The target is Coiled-coil domain-containing protein SCD2-like, from Mesangiospermae.

Target sequence: MKSPGDSKYMEAFELGQEESDDVFFKEAWLIYFWRRAKVHGVEEDIAEERLQFWISRSGQTPTSHDAVDVERGLIELRKLGIEQQLWEASRKEVEQASSAHIGNDVAETDSP

Starting antibody Fv, with VH and VL each numbered sequentially: VH: QVQLQESGPGLVKPSETLSLTCTVSGFSIERHFWHWVRQAPGKGLEWLGVIVPPGFTEYNTPFTSRLTISVDTSKNQFSLKLSSVTAADTAVYYCARFGQRALHHWGQGTLVTVSS VL: EIVLTQSPDFQSVTPKEKVTITCRASQSVSNLLHWYQQKPDQSPKLLIKHTSTLHSGIPSRFSGSGSGTDFTLTINSLEAEDAATYYCQQFLLYPFTFGQGTKLEIK

Folding the sequences together gives this model.
């Protein structure tokens, strides 16, 4: 942790293993959903830019700045509704494949 | 310590469904990317698909009509079902965890033979 | 789909020699390419991440280079234990794909 007295010059520092693993997962999550958003035409222009951004950050040991950046990225992804749109599209694809092949209907597993 | 272990029948009849389970220990199955890869005898590695909790999947193109990958978070397991199998589906099947942008943790593999 | 083509398919090598294996991608994968080692009857083992980063515990005689479409795995001063099959793998686009493999045997 950097001293509060030096807030103007926040230096990056290396993270512990658990923090690094968390950053790695969040980066992979961001890359995955922006890639899918691009493929499915969801917010395509933003998706292309964000995909390139997160890919360019790959391969480096995560620092405290990366931990902040991934959190901001996840907030943006949620604010734009990317995860929910792609989740709904994925559920529809599973239902169509099941119906076309063997007539299974995964949607019947839940009732109010 | 992270361990992945494949389990399921080693012999499956043609036209039936191949079903395998990967049991994960050392990690919660939530918030990770879980893959299946196979290798026919004497052949190279073939990526089959991935599941991302809560249930997003991607499948390799030749398998989109036959392959289902699922997750059971209460058992810390994810599974593979491949329908309408033929002898061409005979292979060693590996489950793997995608971590730190690589297939970092692999199961030991289980041979599944498709034969009458 | 991104096709990865390795060369050579097979090589018989003498200990202590330098070995070079290439991987060519059908389209640019930037630096998003890994190398795996697989010994007989074993699971694949990660060697090199992101073209050139050695995975933890991998001997420094292994190195990787390249970018875009052309990648190289190098083993400086081959050891007997390096007899294995080596795969490149791209993770830029789904489906992830592997090269066909390069088998190294000791003379």
């Amino acid at each position: 942790m950097k001293s509060p007295g030096d807030s103007k010059y926040m230096e990056a520092f290396e993270l512990g293993q658990e923090e690094s693993d968390d950053v790695f997962f969040k980066e992979a999550w961001l890359i995955y959903f922006w890639r899918r958003a691009k493929v499915h035409g969801v917010e395509e222009d933003i998706a292309e830019e964000r995909l390139q951004f997160w890919i360019s950050r790959s391969g480096q040991t995560p620092t405290s700045h990366d931990a902040v950046d991934v959190e901001r990225g996840l907030i943006e992804l949620r604010k734009l509704g990317i995860e929910q749109q792609l989740w709904e599209a994925s559920r529809k694809e599973v239902e169509q494949a099941s119906s076309a092949h063997i007539g299974n209907d995964v949607a019947e597993t839940d009732s109010p | 310590q992270v361990q992945l272990q494949e389990s399921g029948p080693g012999l499956v009849k043609p036209s039936e469904t191949l079903s395998l389970t990967c049991t994960v220990s050392g990690f919660s199955i939530e918030r990770h990317f879980w893959h299946w890869v196979r290798q026919a005898p004497g052949k190279g590695l073939e990526w089959l698909g991935v599941i991302v909790p809560p249930g997003f999947t991607e499948y390799n193109t030749p398998f989109t009509s036959r392959l289902t990958i699922s997750v059971d978070t209460s058992k810390n397991q994810f599974s593979l079902k491949l329908s309408s199998v033929t002898a061409a589906d005979t292979a060693v099947y590996y489950c793997a965890r995608f971590g730190q942008r690589a297939l970092h943790h692999w199961g030991q593999g289980t041979l599944v033979t498709v034969s009458s | 789909e991104i096709v990865l083509t390795q060369s050579p398919d097979f090589q018989s090598v003498t200990p202590k020699e330098k070995v070079t294996i290439t991987c060519r991608a059908s389209q640019s994968v930037s630096n998003l390419l890994h190398w795996y080692q697989q010994k007989p009857d074993q699971s694949p083992k990660l060697l090199i991440k992101h073209t050139s980063t050695l995975h933890s515990g991998i001997p420094s005689r292994f190195s990787g280079s390249g970018s875009g479409t052309d990648f190289t795995l190098t083993i400086n001063s081959l050891e007997a234990e390096d007899a294995a099959t080596y795969y490149c793998q791209q993770f830029l686009l789904y489906p992830f794909t592997f090269g066909q493999g390069t088998k190294l045997e000791i003379k």

Every structure and outcome here is a computed prediction, and none is a measurement.

## Round 1: VL 92 and 94

Arginine goes in place of VL Leu92, whose backbone hydrogen-bonds to target Arg35, and phenylalanine in place of VL Tyr94, which rests against target Tyr32. The pair is predicted to be harmful, so the starting sequence remains the working design. The model cannot place the variant reliably. Repulsion from target Arg35 or loss of the tyrosine hydroxyl could be responsible.

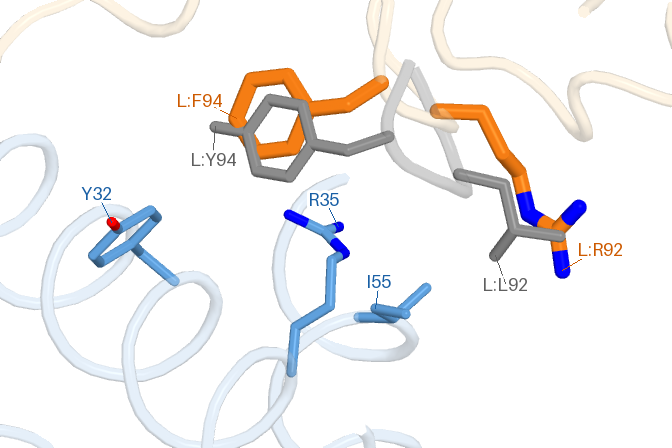
Arginine in place of VL Leu92 and phenylalanine in place of VL Tyr94, with old side chains gray, new ones orange, and target Tyr32, Arg35 and Ile55 blue. The close-ups each come from a single predicted structure, whose polar contacts are dashed; only those that persist from model to model count as bonds in the text.

## Round 2: VH 32 and 54

This round puts asparagine in place of VH His32 and glycine in place of VH Pro54. The old residues only graze target Phe25 and Trp29, respectively. The combination is predicted to be harmless but no better, and is not kept. VH Asn32 keeps the marginal contact, VH Gly54 has no lasting one, and VH Pro53 settles against target Phe25 and Trp29. The substitutions may both be neutral, or they may cancel.

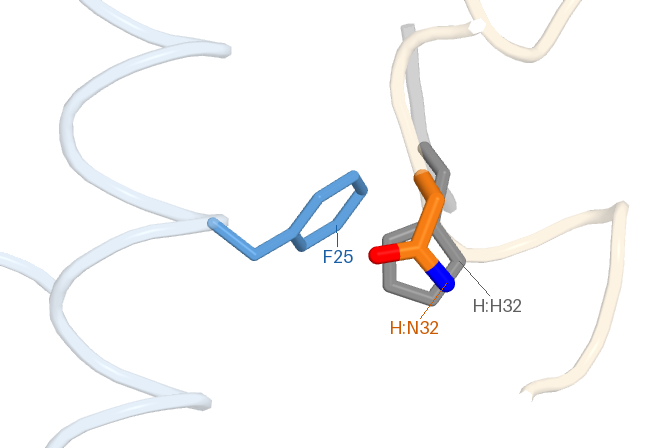
Asparagine in place of VH His32, beside target Phe25.

## Round 3: VH 58

Leucine is tried in place of VH Glu58, which lies against target Tyr32 and forms a salt bridge with target Arg36. The calculation strongly disfavors it, and glutamate stays. No dependable binding arrangement emerges, probably because leucine offers packing but cannot pair with the arginine's charge.

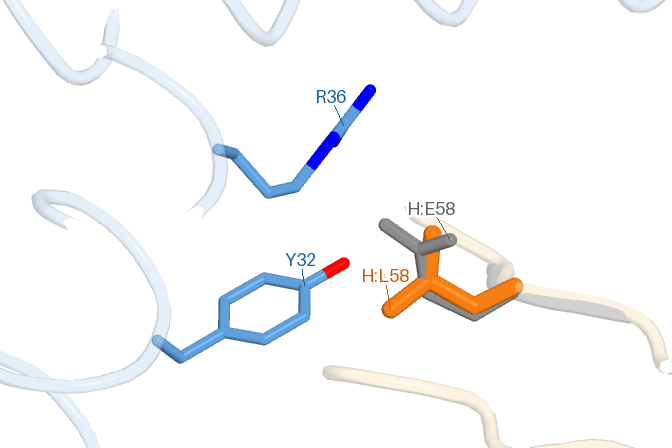
Leucine in place of VH Glu58, overlaid on the earlier design's pose, with target Tyr32 and Arg36.

## Round 4: VH 31 and 57

Methionine goes in place of VH Arg31, which sits near the like charge of target Lys26, and tyrosine in place of VH Thr57, which brushes target Tyr32. By the model, the variant is far less likely to bind, and it is dropped. Its position on the target is uncertain. Any relief of repulsion seems outweighed, whether by the missing arginine or the bulky tyrosine.

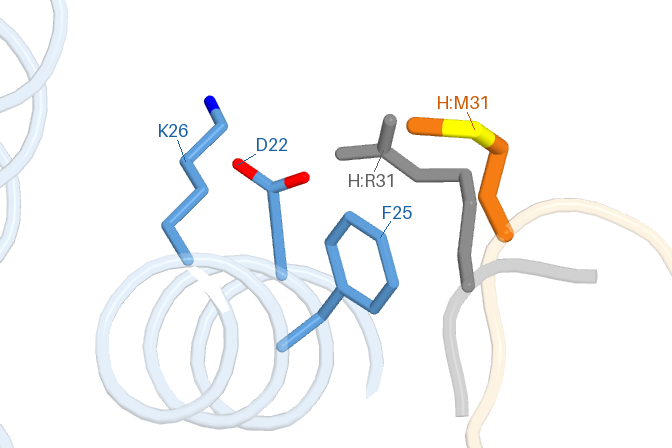
Methionine in place of VH Arg31, with target Asp22, Phe25 and Lys26.

## Round 5: VH 31

Phenylalanine in place of VH Arg31 removes the positive charge near target Lys26, this time as a lone substitution. It is predicted to be very harmful and is set aside. The model finds no convincing complex. The arginine appears useful despite the lysine, perhaps because acidic target Asp22 is also nearby.

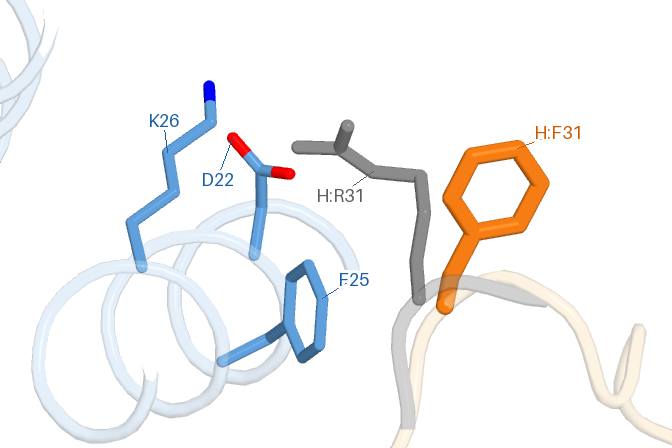
Phenylalanine in place of VH Arg31, with target Asp22, Phe25 and Lys26.

## Round 6: VH 32

Asparagine in place of VH His32, at the fringe of target Phe25, is now tested alone. It is strongly favored by the calculation and enters the working design. The contact remains faint and does not explain the gain, though the smaller side chain may suit the loop better. The comparison with round 2 suggests that glycine at VH 54 cancels this benefit.

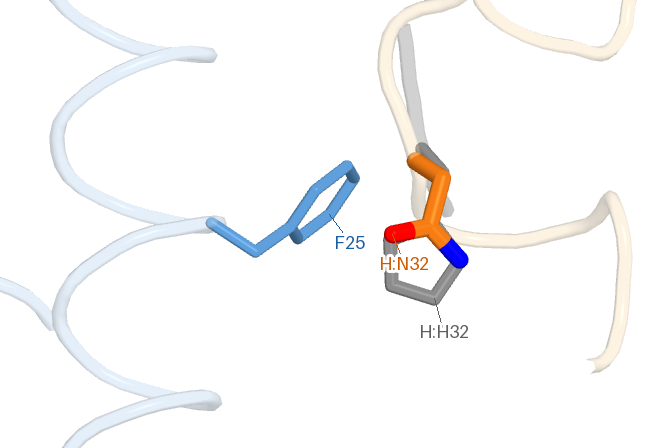
Asparagine in place of VH His32, near target Phe25.

## Round 7: VH 98

Glutamate goes in place of VH Phe98, which lightly touches target Ala28. The variant is less likely to bind, by the model, and is not kept. The light contact persists, but the binder shifts: VH Val52 gains target Tyr32 and loses target Phe25, while VH Phe56 leaves target Trp87. A charge is probably ill suited to this nonpolar patch.

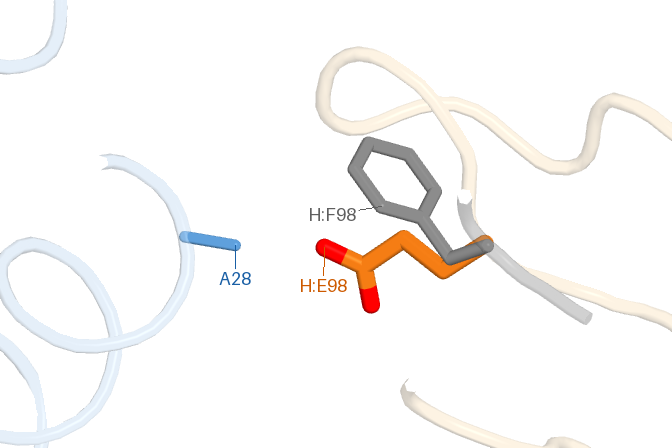
Glutamate in place of VH Phe98, with target Ala28.

## Round 8: VH 56 and VL 96

Proline goes in place of VH Phe56, which nestles among target Trp29, Tyr32, Phe33 and Trp87, and valine in place of VL Phe96, which has no consistent target contact. The calculation strongly disfavors the pair, and both phenylalanines stay. No reliable pose results. Losing a ring from the aromatic cluster is a plausible cause, though a distorted loop or altered packing between VH and VL could contribute.

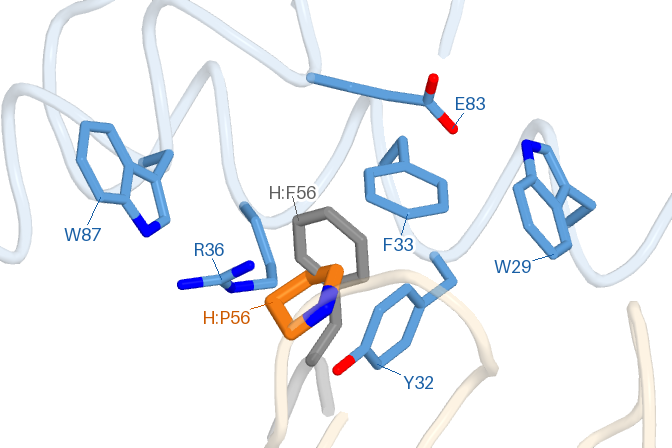
Proline in place of VH Phe56, with target Trp29, Tyr32, Phe33 and Trp87.

## Round 9: VH 57

Aspartate is tried in place of VH Thr57, whose backbone hydrogen-bonds to target Tyr32 in the working design. This is predicted to be very harmful, so threonine remains. The binder has no well-defined placement. Even a backbone bond can depend on the side chain, and threonine may hold the local shape that presents it.

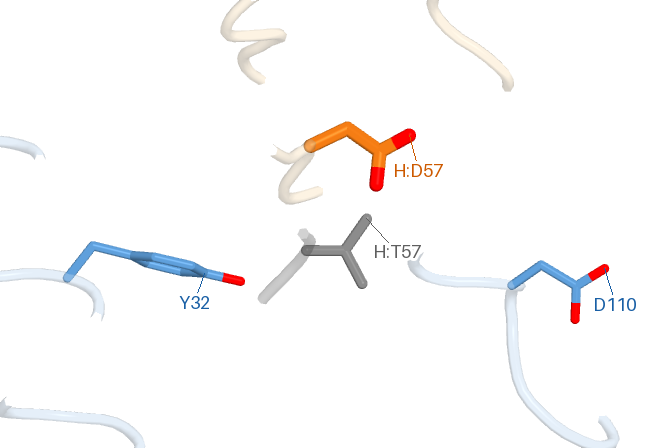
Aspartate in place of VH Thr57, with target Tyr32 and Asp110.

## Round 10: VH 53

Threonine goes in place of VH Pro53, which only skims target Trp29. The model rates binding far less likely, and the working design is unchanged. Threonine skims the same residue, VH Val52 and Glu58 gain packing with target Tyr32, and VH Gln100 loses a hydrogen bond to target Asp21. The local contacts do not explain so large a penalty, which may arise indirectly through loop shape.

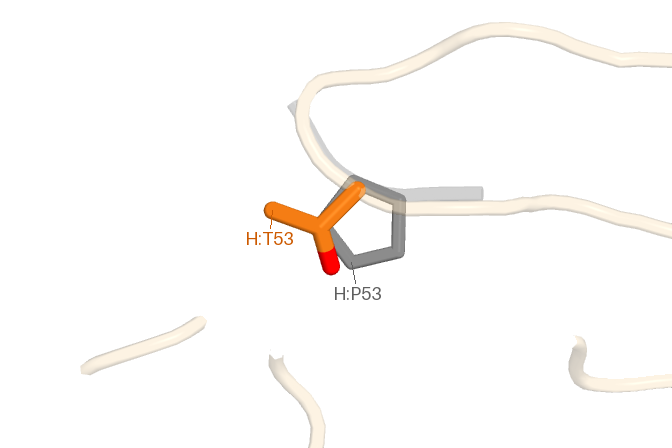
Threonine in place of VH Pro53, with no target residue close enough to draw.

## Round 11: VH 33 and VL 96

Tryptophan in place of VH Phe33 is combined with arginine in place of VL Phe96. The former phenylalanine lies against target Phe25, Ala28, Trp29 and Tyr32, while the latter has no stable target partner. The pair is strongly disfavored by the calculation and discarded. Tryptophan keeps the same neighbors, but the binder moves, losing a hydrogen bond from VH Gln100 to target Asp21 and the packing of VL Tyr94 against target Arg35. Either the larger ring or the new charge could cause this.

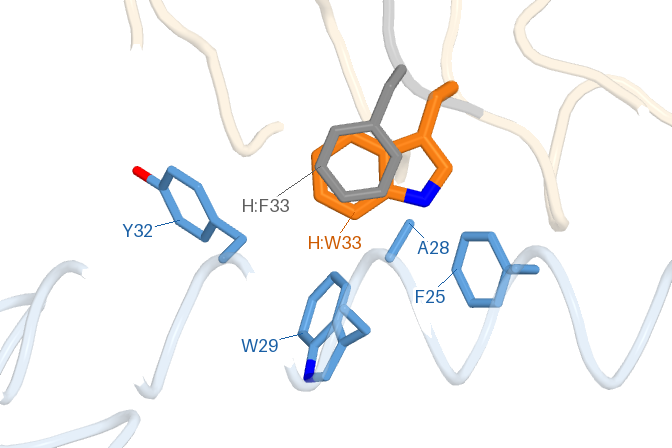
Tryptophan in place of VH Phe33, with target Phe25, Ala28, Trp29 and Tyr32.

## Round 12: VH 58 and VL 94

Glutamine goes in place of VH Glu58, the salt-bridge partner of target Arg36, and phenylalanine in place of VL Tyr94, which leans on target Tyr32 and Arg35. Together they are predicted to be very harmful, and neither is kept. The model settles on no trustworthy complex. Loss of the charge would agree with round 3 and loss of the hydroxyl with round 1, so both may matter.

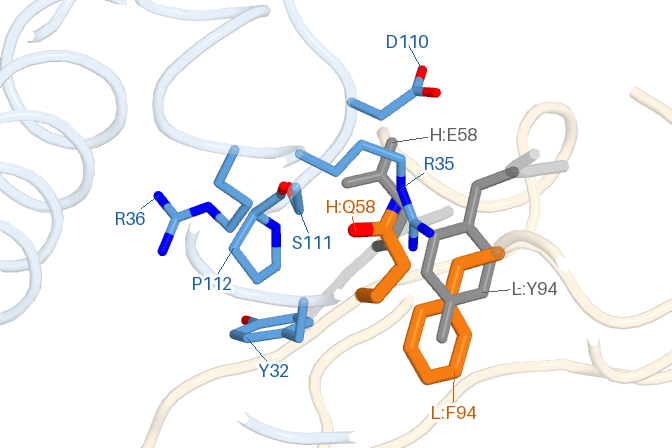
Glutamine in place of VH Glu58 and phenylalanine in place of VL Tyr94, with target Tyr32, Arg35 and Arg36.

## Round 13: VH 56

Tyrosine in place of VH Phe56 adds a hydroxyl to the ring among target Trp29, Tyr32, Phe33 and Trp87. The calculation disfavors it, and phenylalanine stays. The new ring trades target Trp29 for Leu86 and hydrogen-bonds to the backbone of target Glu83, while VH Arg101 loses its bond to the backbone of target Arg57. The new bond may not repay the cost of burying a polar group.

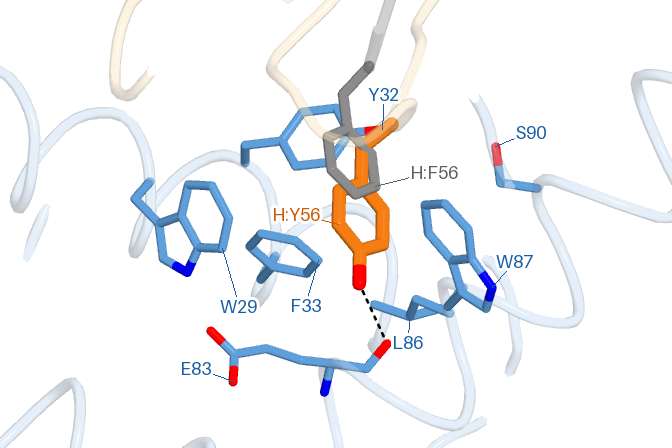
Tyrosine in place of VH Phe56, with target Trp29, Tyr32, Phe33, Glu83, Leu86 and Trp87.

## Round 14: VH 57 and VL 50

Serine goes in place of VH Thr57, which bonds through its backbone to target Tyr32, and tryptophan in place of VL His50, which hydrogen-bonds to the backbone of target Ser58. By the model, binding becomes far less likely, so both are dropped. No clear pose is found. Tryptophan may crowd the target backbone, or serine may support the local shape less well than threonine.

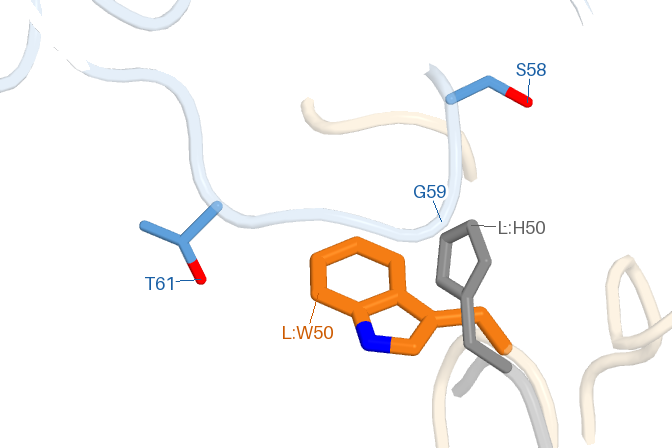
Tryptophan in place of VL His50, with target Ser58, Gly59 and Thr61.

## Round 15: VH 101

Isoleucine is tried in place of VH Arg101. On the target, this arginine touches Phe24 and Ser58, forms a salt bridge with Glu27, and hydrogen-bonds to the backbone of Arg57, Ser58 and Gln60. The substitution is predicted to be harmful and is not adopted. Isoleucine retains only target Phe24, and the binder shifts, with VH Arg31 switching its salt bridge from target Asp22 to Glu83. The cost may come from polar contacts lost without compensation, or from a branched side chain that fits poorly.

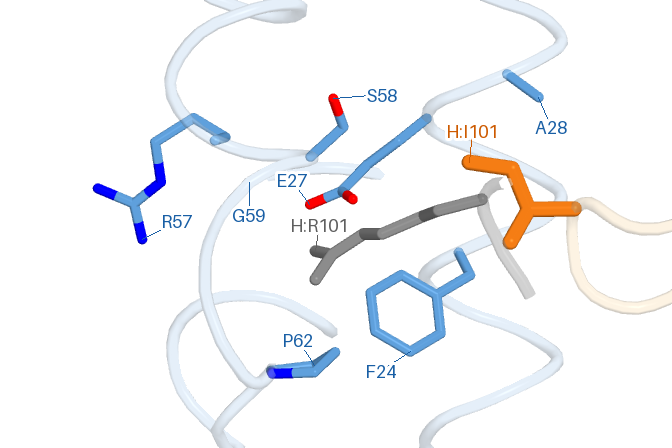
Isoleucine in place of VH Arg101, with target Phe24, Glu27, Arg57 and Ser58.

## Round 16: VH 101 and VL 93

Glycine in place of VH Arg101 removes the side chain that reaches target Glu27 and the backbone around target Ser58. With it comes aspartate in place of VL Leu93, which just reaches target Arg35. The pair is favored by the calculation, and both join the working design.

VH Gly101 only grazes target Phe24, but VL Asp93 lies against target Arg35 and forms a salt bridge with it. VH Arg97 also pairs with target Asp21 and VH Phe98 meets target Phe24, while VL Tyr94 loses target Arg35. The new charge pairing may drive the gain, or glycine may let its loop settle closer; their shares cannot be separated.

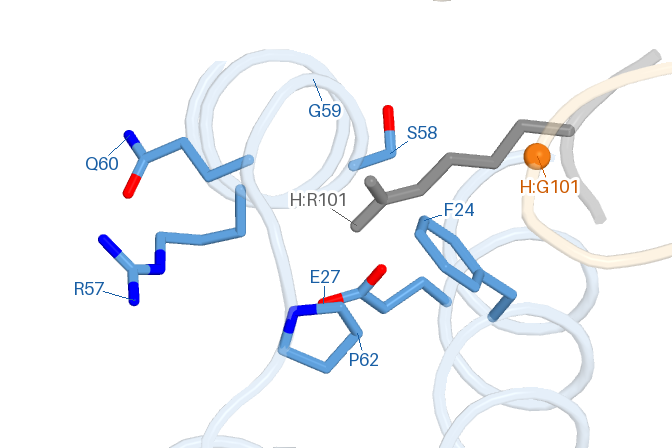
Glycine in place of VH Arg101, with target Phe24, Glu27, Arg57, Ser58 and Gln60.

## Round 17: VH 100

Serine goes in place of VH Gln100, which hydrogen-bonds to target Gln17, Ser20 and Asp21 and rests against target Asp21 and Phe24. The model makes this variant less likely to bind, and glutamine is retained. Serine bonds only to target Asp21, which loses its salt bridge with VH Arg97. The side chain is probably too short to span this stretch of helix.

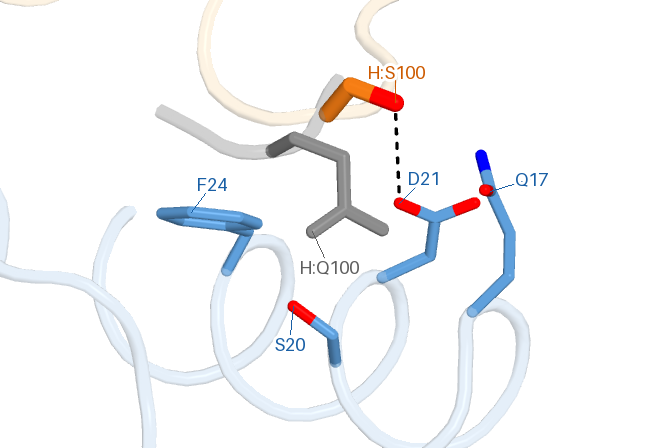
Serine in place of VH Gln100, with target Gln17, Ser20, Asp21 and Phe24.

## Round 18: VH 53

Tyrosine is tried in place of VH Pro53, at the edge of target Trp29. It is predicted to be helpful and is carried forward. Tyrosine itself hardly touches that tryptophan, but VL Tyr94 regains target Arg35, and VH Arg31 no longer sits close to target Lys26. As with threonine here, the effect seems indirect, perhaps through how the loop seats the binder.

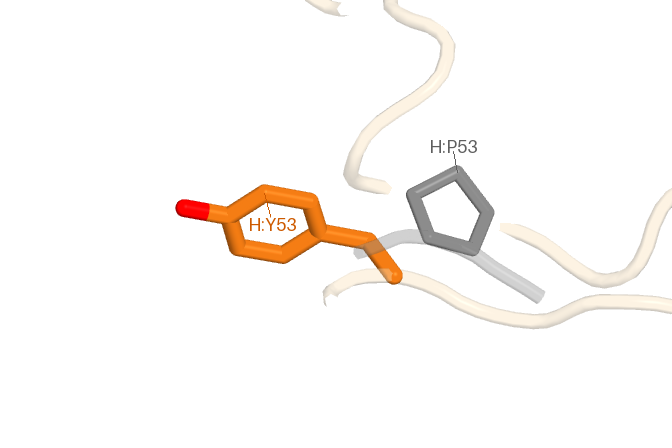
Tyrosine in place of VH Pro53, with no target residue near enough to show.

## What the predictions favor

The best design of the series is: VH: QVQLQESGPGLVKPSETLSLTCTVSGFSIERNFWHWVRQAPGKGLEWLGVIVYPGFTEYNTPFTSRLTISVDTSKNQFSLKLSSVTAADTAVYYCARFGQGALHHWGQGTLVTVSS VL: EIVLTQSPDFQSVTPKEKVTITCRASQSVSNLLHWYQQKPDQSPKLLIKHTSTLHSGIPSRFSGSGSGTDFTLTINSLEAEDAATYYCQQFLDYPFTFGQGTKLEIK

It carries VH Asn32, Tyr53 and Gly101 with VL Asp93. By the model, it is far more likely to bind than the start, and its interface is predicted with confidence.

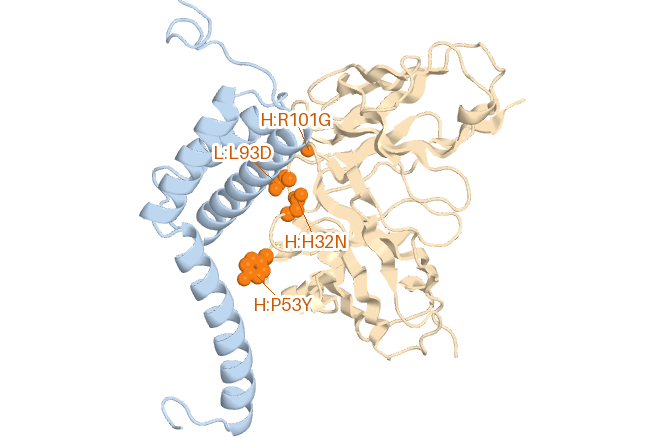
The whole final complex, with the target pale blue, the binder pale orange, and side chains that differ from the start as orange spheres.

The predictions favor a nonpolar core against the helical face formed by target Phe24, Phe25, Ala28, Trp29, Tyr32 and Phe33, with target Trp87 alongside. Phenylalanines at VH 33, 56 and 98 supply it, helped by VH Val52 and Pro54. A hydroxyl on the ring at VH 56 or an acid at VH 98 is disfavored.

Around the core, they favor complementary charges: acids at VH 58 and VL 93 for target Arg36 and Arg35, and arginines at VH 31 and 97 for target Asp22 and Asp21. Hydrophobic replacements at VH 31 or 58 are best avoided. VH 100 calls for a long polar side chain, and threonine is preferred at VH 57. Support for VH Phe33 and Gly101 and for VL His50, Asp93 and Tyr94 comes only from paired substitutions, and that for VH Arg97 only from its modelled contact.

The predictions also favor asparagine at VH 32 and tyrosine, but not threonine, at VH 53. These positions touch the target little, yet may determine how well the aromatic core and its charged rim sit against it.